Researcher: Which surface does this antibody Fv cover on its target, a DNA-binding MerR transcriptional regulator from Actinomycetes?

The target sequence is: MLIGELSRRTGVSPRALRYYEEQGLLDVTRKANGYRTYSPDAATVVVRIRRLLDSGLNSDTIRKLLPCIHGDDPGVELCAEVDDLLRNEIRDIRAEIEELTRRHDALTQLLESSDAP

The starting design is: VH: QVQLLQGGAGLLKPSETLSLTCAVYGGSLIGFIWSWIRQPPGKGLEWIGEIDHSGNTKYNPSLESRISISVDTSKNQVFLRVRFVTAADTAVYFCSGDGLTSYNPGSADIWGQGTMVTVSS VL: DIVMTQSPLSLPVTPGEPASISCRSSQSLLDSDGLIELVWYLQKPGQAPHLLIYLASNRVSGVPGRFSGSGSGTDFTLKISRVEVEDVGVYYCMQTLQTPFTFGQGTKLEIK

Computed backbone of the complex, before any changes:
């Protein structure tokens, strides 16, 4: 299918689809006239990329994760290497939540002290 | 829903460096390509440049020698710097996000509120 | 750089009547995939621009059906079939074919 049809089927802009290709996330071939063409399964791959980007994963992590996904979304399989990457990402996010919580609490306490005339 | 809050200096003297921030709330930098656009008072729009989450930039050649755009993914912020400003750099500056994860191909366009920057003469 | 030229620059209209805005590019906006890399923005007074039309003719979700875009090659048109009071503002075309992305000068739509 051409990029316009893939865009309509997935709800992802042509610019985003080209960005996915540039990041190594989406395979594409070209017709003799230079137009991008996509395999029948490309719409499924694009939906997966979109969901993984929505989850906050970067393109490098998504690139490693995609080969480990062998089916539709409910049938997502995780490789051991990808499992370690996800666990590390979750740990880092948890540490950020803790740090932000500490900062929020400190500023709240300072504000309560300054409001006491 | 993703929101953009802009901050930075509004009043500058010639030759100073303009520094603007765009803080992203309700979403991640990773899902977007971020742009800066400016608008001189009473005039049209000018695209300044863009950056992706990996730090890859494209700049308007007319400004390229004086500008830098950067991201800080840990703070969920995008930055613009313009060196050696003149009165010609007086404008409202907008940050804008082009979503990479849209339900609708044209609905991912998000703009900050704009920051008025005045360069005195 | 691709030069984008709008006409008219000022467009006073009576509510309920049609409006038409022209945009011309200095070169074809047809990209390597056969898509037309042209968008239309509306900037209402005191606001940031917002996208109305992408790829020359596709309405953004939530944009009223009275807005339509057309054209090919170097000549493009935004039409409003029946202007409403909330349509006032400045309309911009922008090419997205190649960096630097460039805007038309803007068309200020006003109520007579």
């Amino acid at each position: 299918m051409l990029i316009g049809e893939l865009s309509r089927r997935t709800g992802v802009s042509p610019r985003a689809l080209r960005y996915y290709e540039e990041q190594g996330l989406l395979d594409v071939t070209r017709k003799a006239n230079g137009y991008r063409t996509y395999s029948p399964d490309a719409a499924t791959v694009v939906v997966r990329i979109r969901r993984l980007l929505d989850s906050g994963l970067n393109s490098d992590t998504i690139r490693k994760l995609l080969p480990c996904i062998h089916g539709d979304d409910p049938g997502v399989e995780l490789c051991a290497e990808v499992d370690d990457l996800l666990r590390n990402e979750i740990r880092d996010i948890r540490a950020e939540i803790e740090e932000l919580t500490r900062r929020h609490d400190a500023l709240t306490q300072l504000l309560e002290s300054s409001d006491a005339p | 829903q993703v929101q953009l809050l802009q901050g930075g200096a509004g009043l500058l003297k010639p030759s100073e460096t303009l520094s603007l921030t765009c803080a992203v709330y309700g979403g991640s930098l990773i899902g977007f390509i971020w742009s800066w656009i400016r608008q001189p008072p009473g005039k049209g729009l000018e695209w300044i440049g863009e950056i992706d989450h990996s730090g890859n930039t494209k700049y308007n050649p007319s400004l390229e020698s004086r500008i830098s755009i950067s991201v800080d993914t840990s703070k969920n912020q995008v930055f613009l710097r313009v060196r050696f400003v003149t009165a010609a750099d007086t404008a409202v500056y907008f940050c804008s996000g082009d979503g990479l994860t849209s339900y609708n191909p044209g609905s991912a366009d998000i703009w900050g509120q704009g920051t008025m920057v005045t360069v005195s003469s | 750089d691709i030069v984008m030229t709008q006409s008219p620059l000022s467009l006073p209209v009576t509510p309920g009547e049609p409006a038409s805005i022209s945009c011309r590019s200095s070169q074809s906006l047809l990209d390597s995939d056969g898509l037309i890399e042209l968008v239309w923005y509306l900037q209402k007074p005191g606001q940031a621009p917002h996208l109305l039309i992408y790829l020359a003719s596709n309405r953004v979700s939530g944009v009223p059906g009275r807005f339509s875009g057309s054209g090919s090659g170097t000549d493009f048109t935004l039409k409003i079939s029946r202007v409403e009071v909330e349509d006032v503002g400045v309309y911009y075309c922008m090419q997205t074919l190649q960096t630097p992305f460039t805007f038309g000068q803007g068309t200020k739509l006003e109520i007579k």

Modeller: It covers a mostly helical patch, with arginines R15, R18 and R36 on one side and Y19 and the loop around N58 on the other. HC and LC mark the antibody's heavy and light chains, and unlabelled residues are the target's. Numbering is sequential along each chain. All structures and binding changes here are predictions, not measurements.

Researcher: The first step is HC I30→L/D52→S/H53→D/LC D33→R. HC I30 rests against G56, L57 and N58, HC D52 and HC H53 touch Y19, and LC D33 forms salt bridges with R18 and R36. How would you describe the impact on binding?

Modeller: Strongly negative, the prediction says. No reliable pose emerges. Putting arginine beside two target arginines probably causes repulsion, though any of the four mutations could contribute. The starting design remains the parent, meaning the best so far.

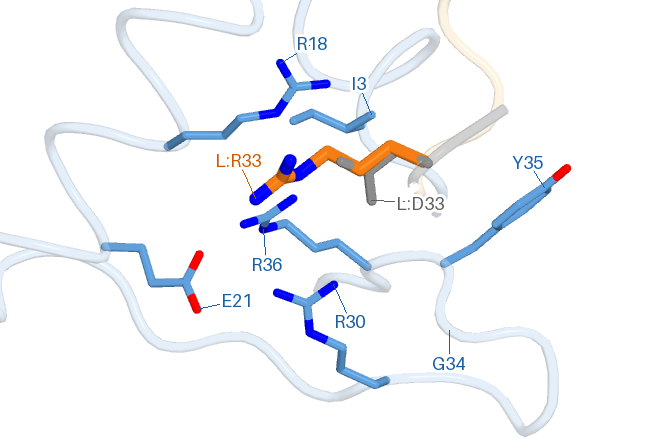
LC D33→R is overlaid on the parent's pose near R18 and R36, with the old side chain gray, the new orange and target residues blue. Only one of the repeated predictions is pictured each time, with dashes for its possible hydrogen bonds; the text counts only contacts that most of the models share.

Researcher: HC D98 forms a salt bridge with R15. Is HC D98→E better, worse or the same as the parent?

Modeller: Better, as modelled, so it becomes the parent. Glutamate keeps the bridge and also lies against R15, probably thanks to its extra carbon. Elsewhere, HC D52 takes over the hydrogen bond to Y19 from HC H53, which now meets N58 and the S59 backbone.

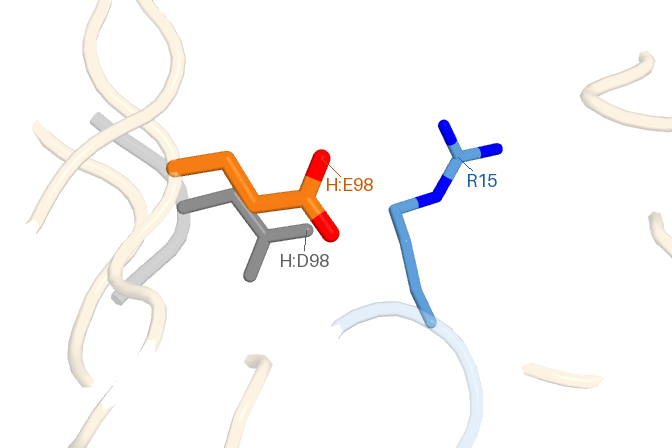
HC D98→E is shown beside R15.

Researcher: HC P105 sits against S13. If HC P105→I were made, would binding suffer?

Modeller: No, it is expected to hold steady. Isoleucine touches G11 as well as S13, apparently to little effect, and the parent stays.

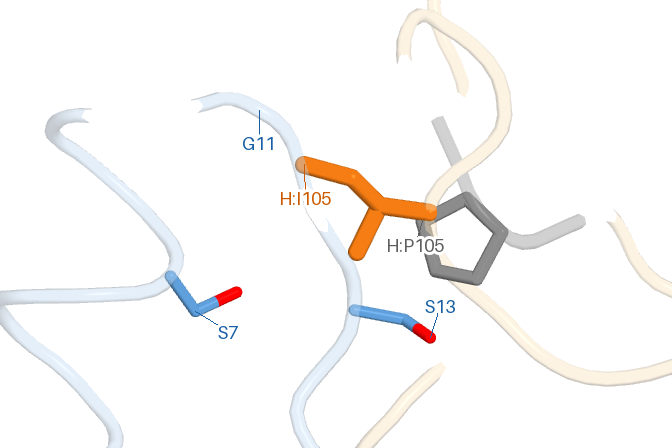
HC P105→I is shown with S7, G11 and S13.

Researcher: Take HC H53→D/LC E37→Q/F101→Y. HC H53 touches N58 and hydrogen-bonds to S59, LC E37 pairs with R18, and LC F101 leans on R15. Is this variant a weaker or stronger partner?

Modeller: Weaker, it appears from the prediction. HC D53 bonds to Y19 and S59, but LC Q37 only grazes R18 and LC Y101 hardly reaches R15. Losing a salt bridge may be part of the cost.

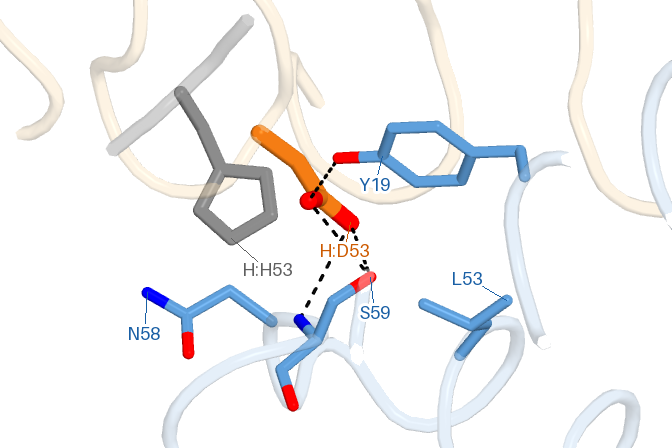
HC H53→D is shown with Y19, N58 and S59.

Researcher: Next is HC I30→Y/T101→V/Y103→F/LC L35→Y. HC I30 touches G56 and L57, HC T101 hydrogen-bonds to D54, HC Y103 meets G11 and R50, and LC L35 covers I3 and P14. What do you predict for complex formation?

Modeller: It is predicted to be heavily disfavoured, with no dependable pose. Valine lacks threonine's hydrogen-bonding hydroxyl, and two new tyrosines may crowd the interface, but these effects cannot be separated.

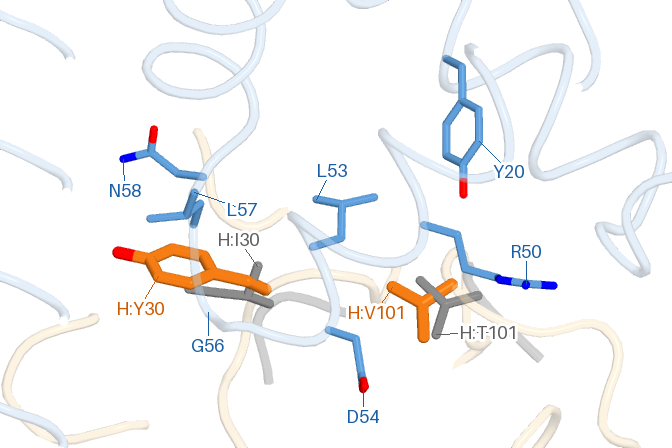
HC T101→V and HC I30→Y are shown with R50, D54, G56 and L57.

Researcher: HC D52 bonds to Y19, HC H53 to S59, and HC E98 pairs with R15. Is HC D52→P/H53→Y/E98→I harmful or helpful?

Modeller: Harmful, by the prediction. Proline still touches Y19 and tyrosine N58, but their predecessors' hydrogen bonds are gone, and isoleucine scarcely meets R15. Simple contact seems a poor substitute for those polar interactions.

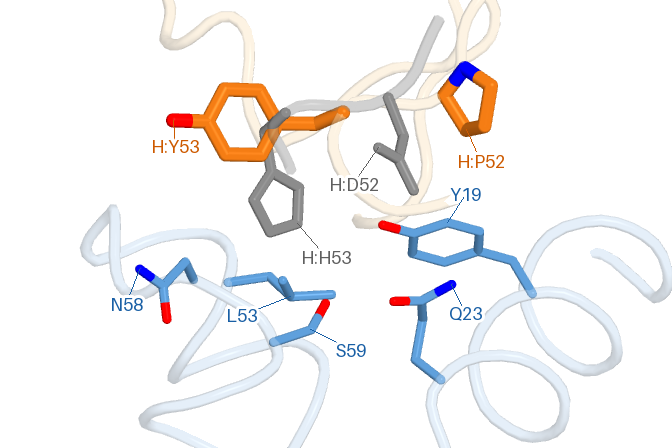
HC H53→Y and HC D52→P are shown with Y19, N58 and S59.

Researcher: How would you describe the impact of HC H53→D alone, replacing the histidine that lies against N58 and S59?

Modeller: Negative for predicted binding. Aspartate bonds to Y19 and S59, but gives up the close fit against that loop and the S59 backbone bond, while LC F101 leaves R15. With these neighbours, the exchange seems not to pay.

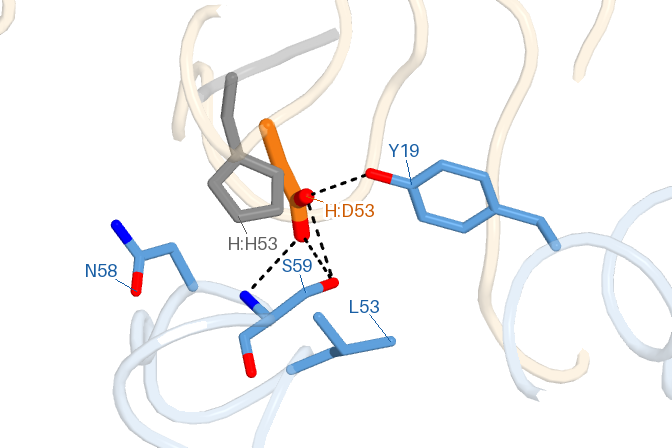
HC H53→D is shown with Y19, L53, N58 and S59.

Researcher: Consider HC D52→N/H53→D/S54→N/A108→E. The first two positions bond to Y19 and S59 respectively, and the others have no lasting target contact. Is it better, worse or the same?

Modeller: Better, as computed, and all four mutations carry forward. HC N52 holds Y19, while HC D53 bonds to Y19 and S59 and fits against N58. HC N54 hydrogen-bonds to Q23, D60 and the backbones of S59 and D60. HC E108 makes no steady contact, and LC S32 gains a bond to R36. Asparagine both donates and accepts hydrogen bonds, so this network plausibly explains the gain. Removing the adjacent charge at HC position 52 may also help the new aspartate.

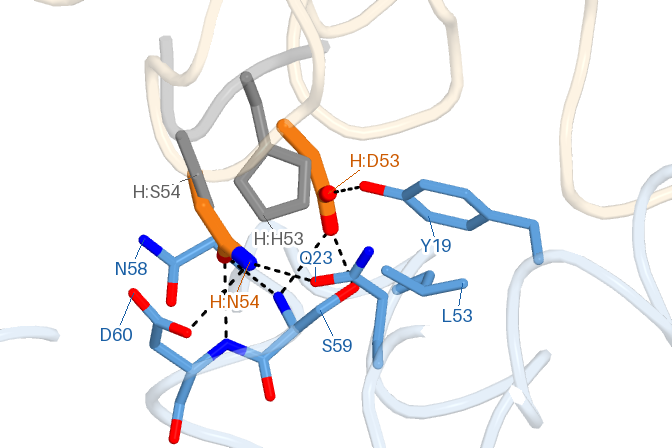
HC H53→D and HC S54→N are shown with Y19, Q23, S59 and D60.

Researcher: In HC S107→P/LC I36→N/T96→Q, the only old residue that even brushes the target is LC T96, at R15. Would binding suffer?

Modeller: No, it is predicted to improve, making this the parent. LC Q96 lies against R15 and bonds to it through its own backbone, and LC E37 gains a salt bridge to R15. A better enclosed arginine may be the reason, though the other two mutations could help indirectly by shaping their loops.

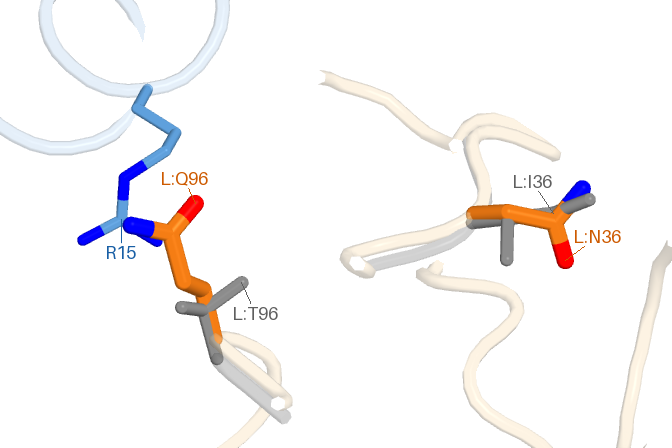
LC T96→Q and LC I36→N are shown with R15.

Researcher: HC L100 rests on Y19, and its backbone bonds to Y20. Does HC L100→Y make a weaker or stronger partner?

Modeller: Much weaker, in the prediction. Tyrosine keeps those contacts and adds A16 and L53, but HC T101 loses its snug fit against R50 and D54, as does HC D53 against Y19. The larger ring probably displaces its neighbours.

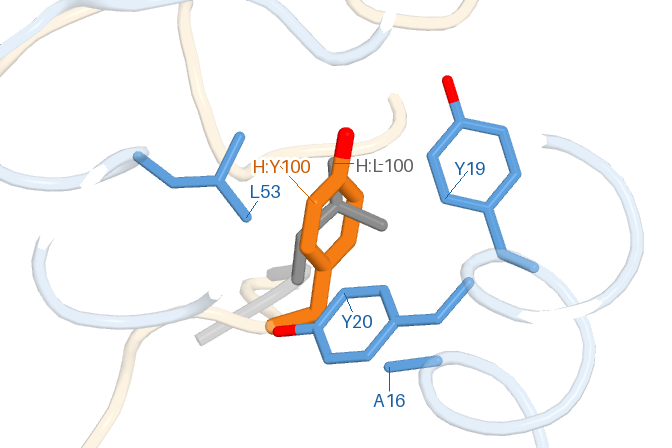
HC L100→Y is shown with A16, Y19, Y20 and L53.

Researcher: HC N54 bonds to Q23, D60 and the target backbone. Predict the outcome of HC N54→R on complex formation.

Modeller: It is predicted to be disfavoured. Arginine keeps Q23 and forms a salt bridge with D60, but loses the backbone bonds and approaches the like charge of R63. LC E37 also loses its bridge to R15. These costs seem to outweigh the new pairing.

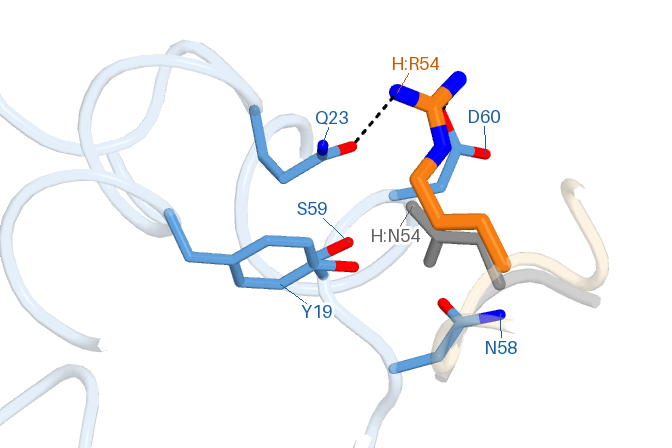
HC N54→R is shown with Q23, S59 and D60.

Researcher: Now take HC N52→M/Y103→N/N104→L/LC Q96→W. HC N52 bonds to Y19, HC Y103 lies along G11 to P14, HC N104 grazes G11, and LC Q96 holds R15. Harmful or helpful?

Modeller: Harmful, as modelled. LC W96 and HC L104 preserve the old contacts, but HC M52 loses the Y19 hydrogen bond, HC N103 only skims the surface, and HC N54 loses its bonds to the target backbone. Those losses are the likelier causes.

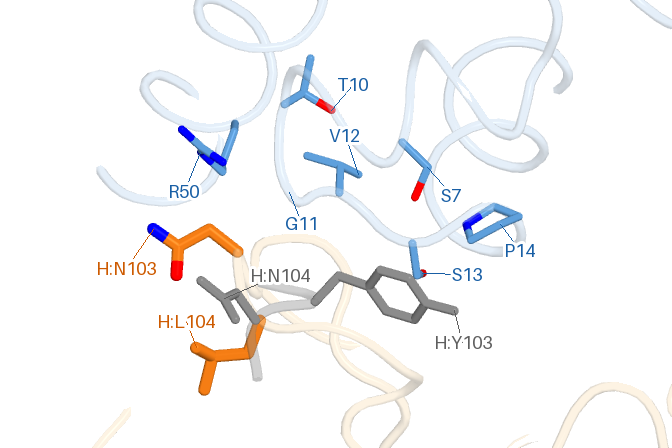
HC Y103→N and HC N104→L are shown with G11, V12, S13 and P14.

Researcher: HC D53 bonds to Y19 and S59 and touches N58. How would you describe the impact of HC D53→H?

Modeller: Strongly negative for predicted binding. Histidine keeps N58 and the S59 backbone but lets go of Y19, and HC N54 loses its bonds to the target backbone. Histidine ranks above aspartate in the earlier loop, so the preference apparently depends on context, probably the flanking asparagines.

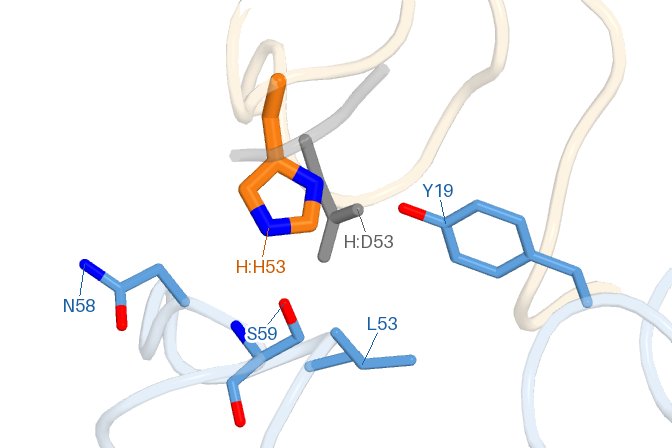
HC D53→H is shown with Y19, N58 and S59.

Researcher: HC N52→D/D53→E/N54→S/P107→A replaces the trio bonded to Y19, Q23, S59 and D60, plus a proline without steady contact. Better, worse or the same?

Modeller: Far worse, by the prediction. HC D52 and HC E53 touch Y19 without hydrogen-bonding to it, though the glutamate bonds to S59. HC S54 hardly reaches Y19 or Q23. Dismantling the network and placing two acids together may both hurt.

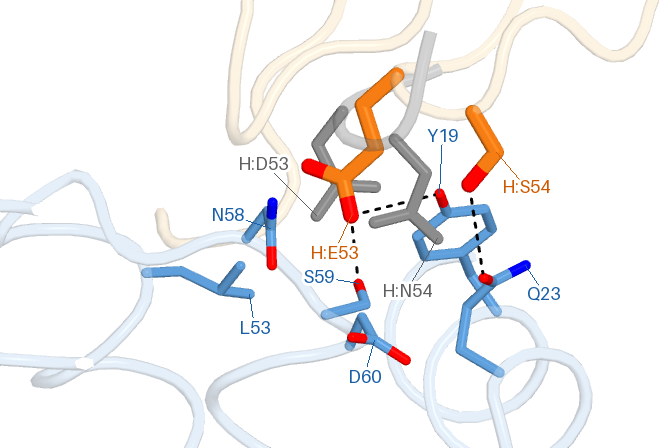
HC D53→E and HC N54→S are shown with Y19, Q23, S59 and D60.

Researcher: HC N54 bonds to Q23, S59 and D60, HC L100 meets Y19 and Y20, and HC T101 fits against R50, L53 and D54. With HC N54→L/L100→Y/T101→N, would binding suffer?

Modeller: Yes, it is expected to suffer badly. HC L54 keeps its neighbours without the hydrogen bonds, HC Y100 moves to G11, V12, S13 and A16, and HC N101 barely reaches R50 and D54. The tyrosine is costly even alone, so the others' share is unclear.

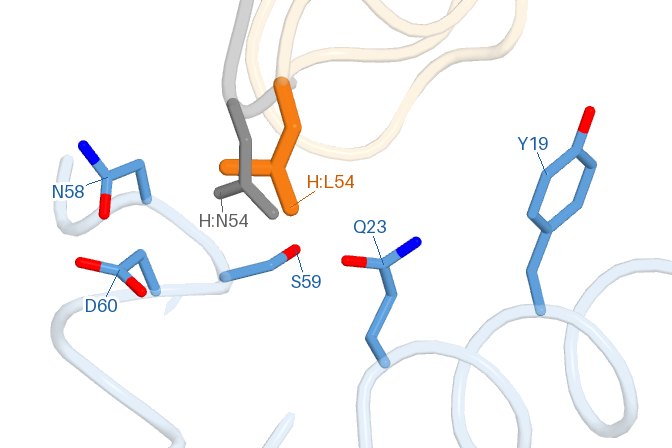
HC N54→L is shown with Q23, S59 and D60.

Researcher: HC D53→H/N54→S/S102→P changes two residues bonded around S59 and a serine that grazes G11. Is it a weaker or stronger partner?

Modeller: Far weaker, as computed, and without a trustworthy pose there are no contacts to explain it. The hydrogen-bond network presumably suffers, and proline may distort the third HC binding loop.

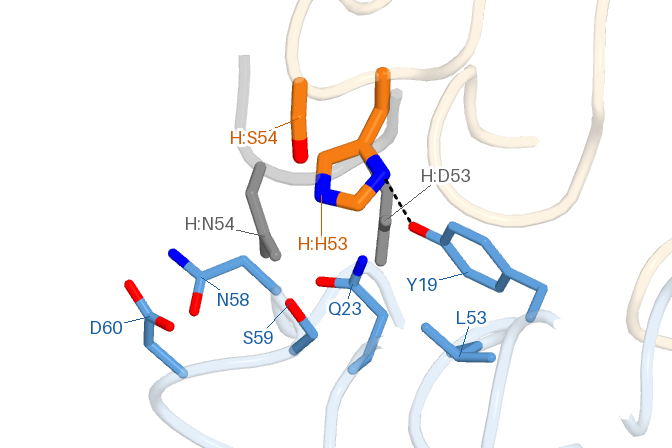
HC D53→H and HC N54→S are shown with Y19, Q23, S59 and D60.

Researcher: Consider HC I33→W/D53→I/E98→D/Y103→L. HC I33 touches Y19, HC D53 bonds to Y19 and S59, HC E98 pairs with R15, and HC Y103 covers G11 to P14. What happens to complex formation?

Modeller: It is predicted to be strongly disfavoured. The pose shifts, with HC W33 against R15 and A16, HC D98 just brushing S13, and neither HC I53 nor HC L103 holding the target. Added bulk and lost anchors could both drive the shift.

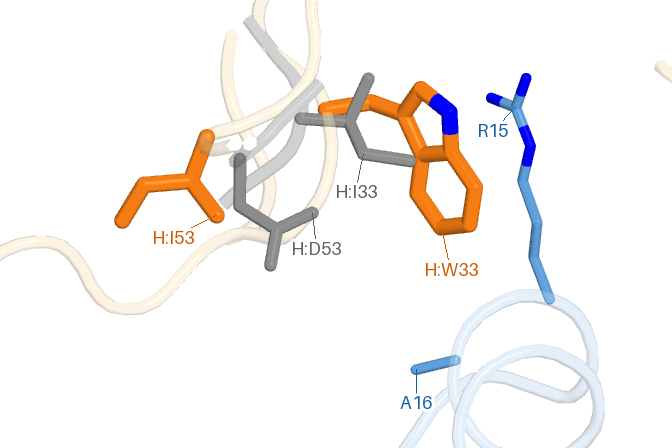
HC D53→I and HC I33→W are shown with R15 and A16, with the parent overlaid on the new pose.

Researcher: Which design comes out best overall?

Modeller: The one carrying HC D52→N/H53→D/S54→N/D98→E/S107→P/A108→E/LC I36→N/T96→Q. Its predicted binding is far better than the starting design's, with moderate confidence in the interface.

Its sequence is: VH: QVQLLQGGAGLLKPSETLSLTCAVYGGSLIGFIWSWIRQPPGKGLEWIGEINDNGNTKYNPSLESRISISVDTSKNQVFLRVRFVTAADTAVYFCSGEGLTSYNPGPEDIWGQGTMVTVSS VL: DIVMTQSPLSLPVTPGEPASISCRSSQSLLDSDGLNELVWYLQKPGQAPHLLIYLASNRVSGVPGRFSGSGSGTDFTLKISRVEVEDVGVYYCMQQLQTPFTFGQGTKLEIK

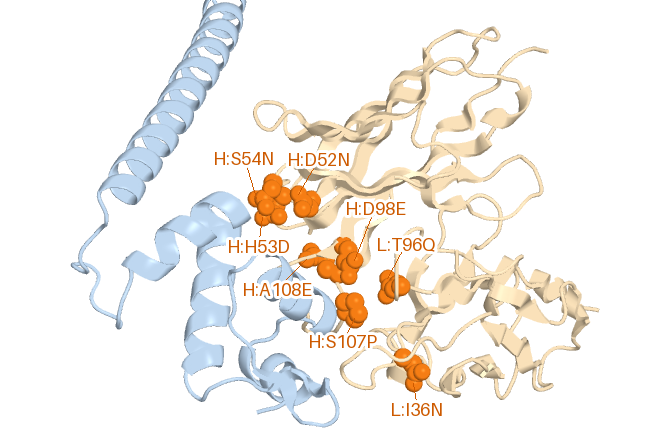
The final complex shows the target in pale blue and the binder in pale orange, with side chains that differ from the start as orange spheres.

Researcher: What does this target want from a binder?

Modeller: The predictions favour acids facing its arginines: HC E98 at R15, LC E37 between R15 and R18, LC D31 at R18, and LC D33 between R18 and R36. Of these, only glutamate over aspartate at HC position 98 is isolated as a gain. LC Q96 helps surround R15.

Around Y19, Q23, S59 and D60, they favour compact hydrogen-bonding side chains, with HC N52, HC D53 and HC N54 taken as a set. They also favour keeping the modestly sized HC L100 on Y19, the hydroxyl-bearing HC T101 at D54, and the aromatic HC Y103 along G11 to P14, although the last two change only alongside other mutations.

They argue against tyrosine at HC position 100, arginine at HC position 54, and combinations that strip out salt bridges or hydrogen bonds. Extra contacts at one residue can come at its neighbours' expense, so judge each mutation by the whole interface.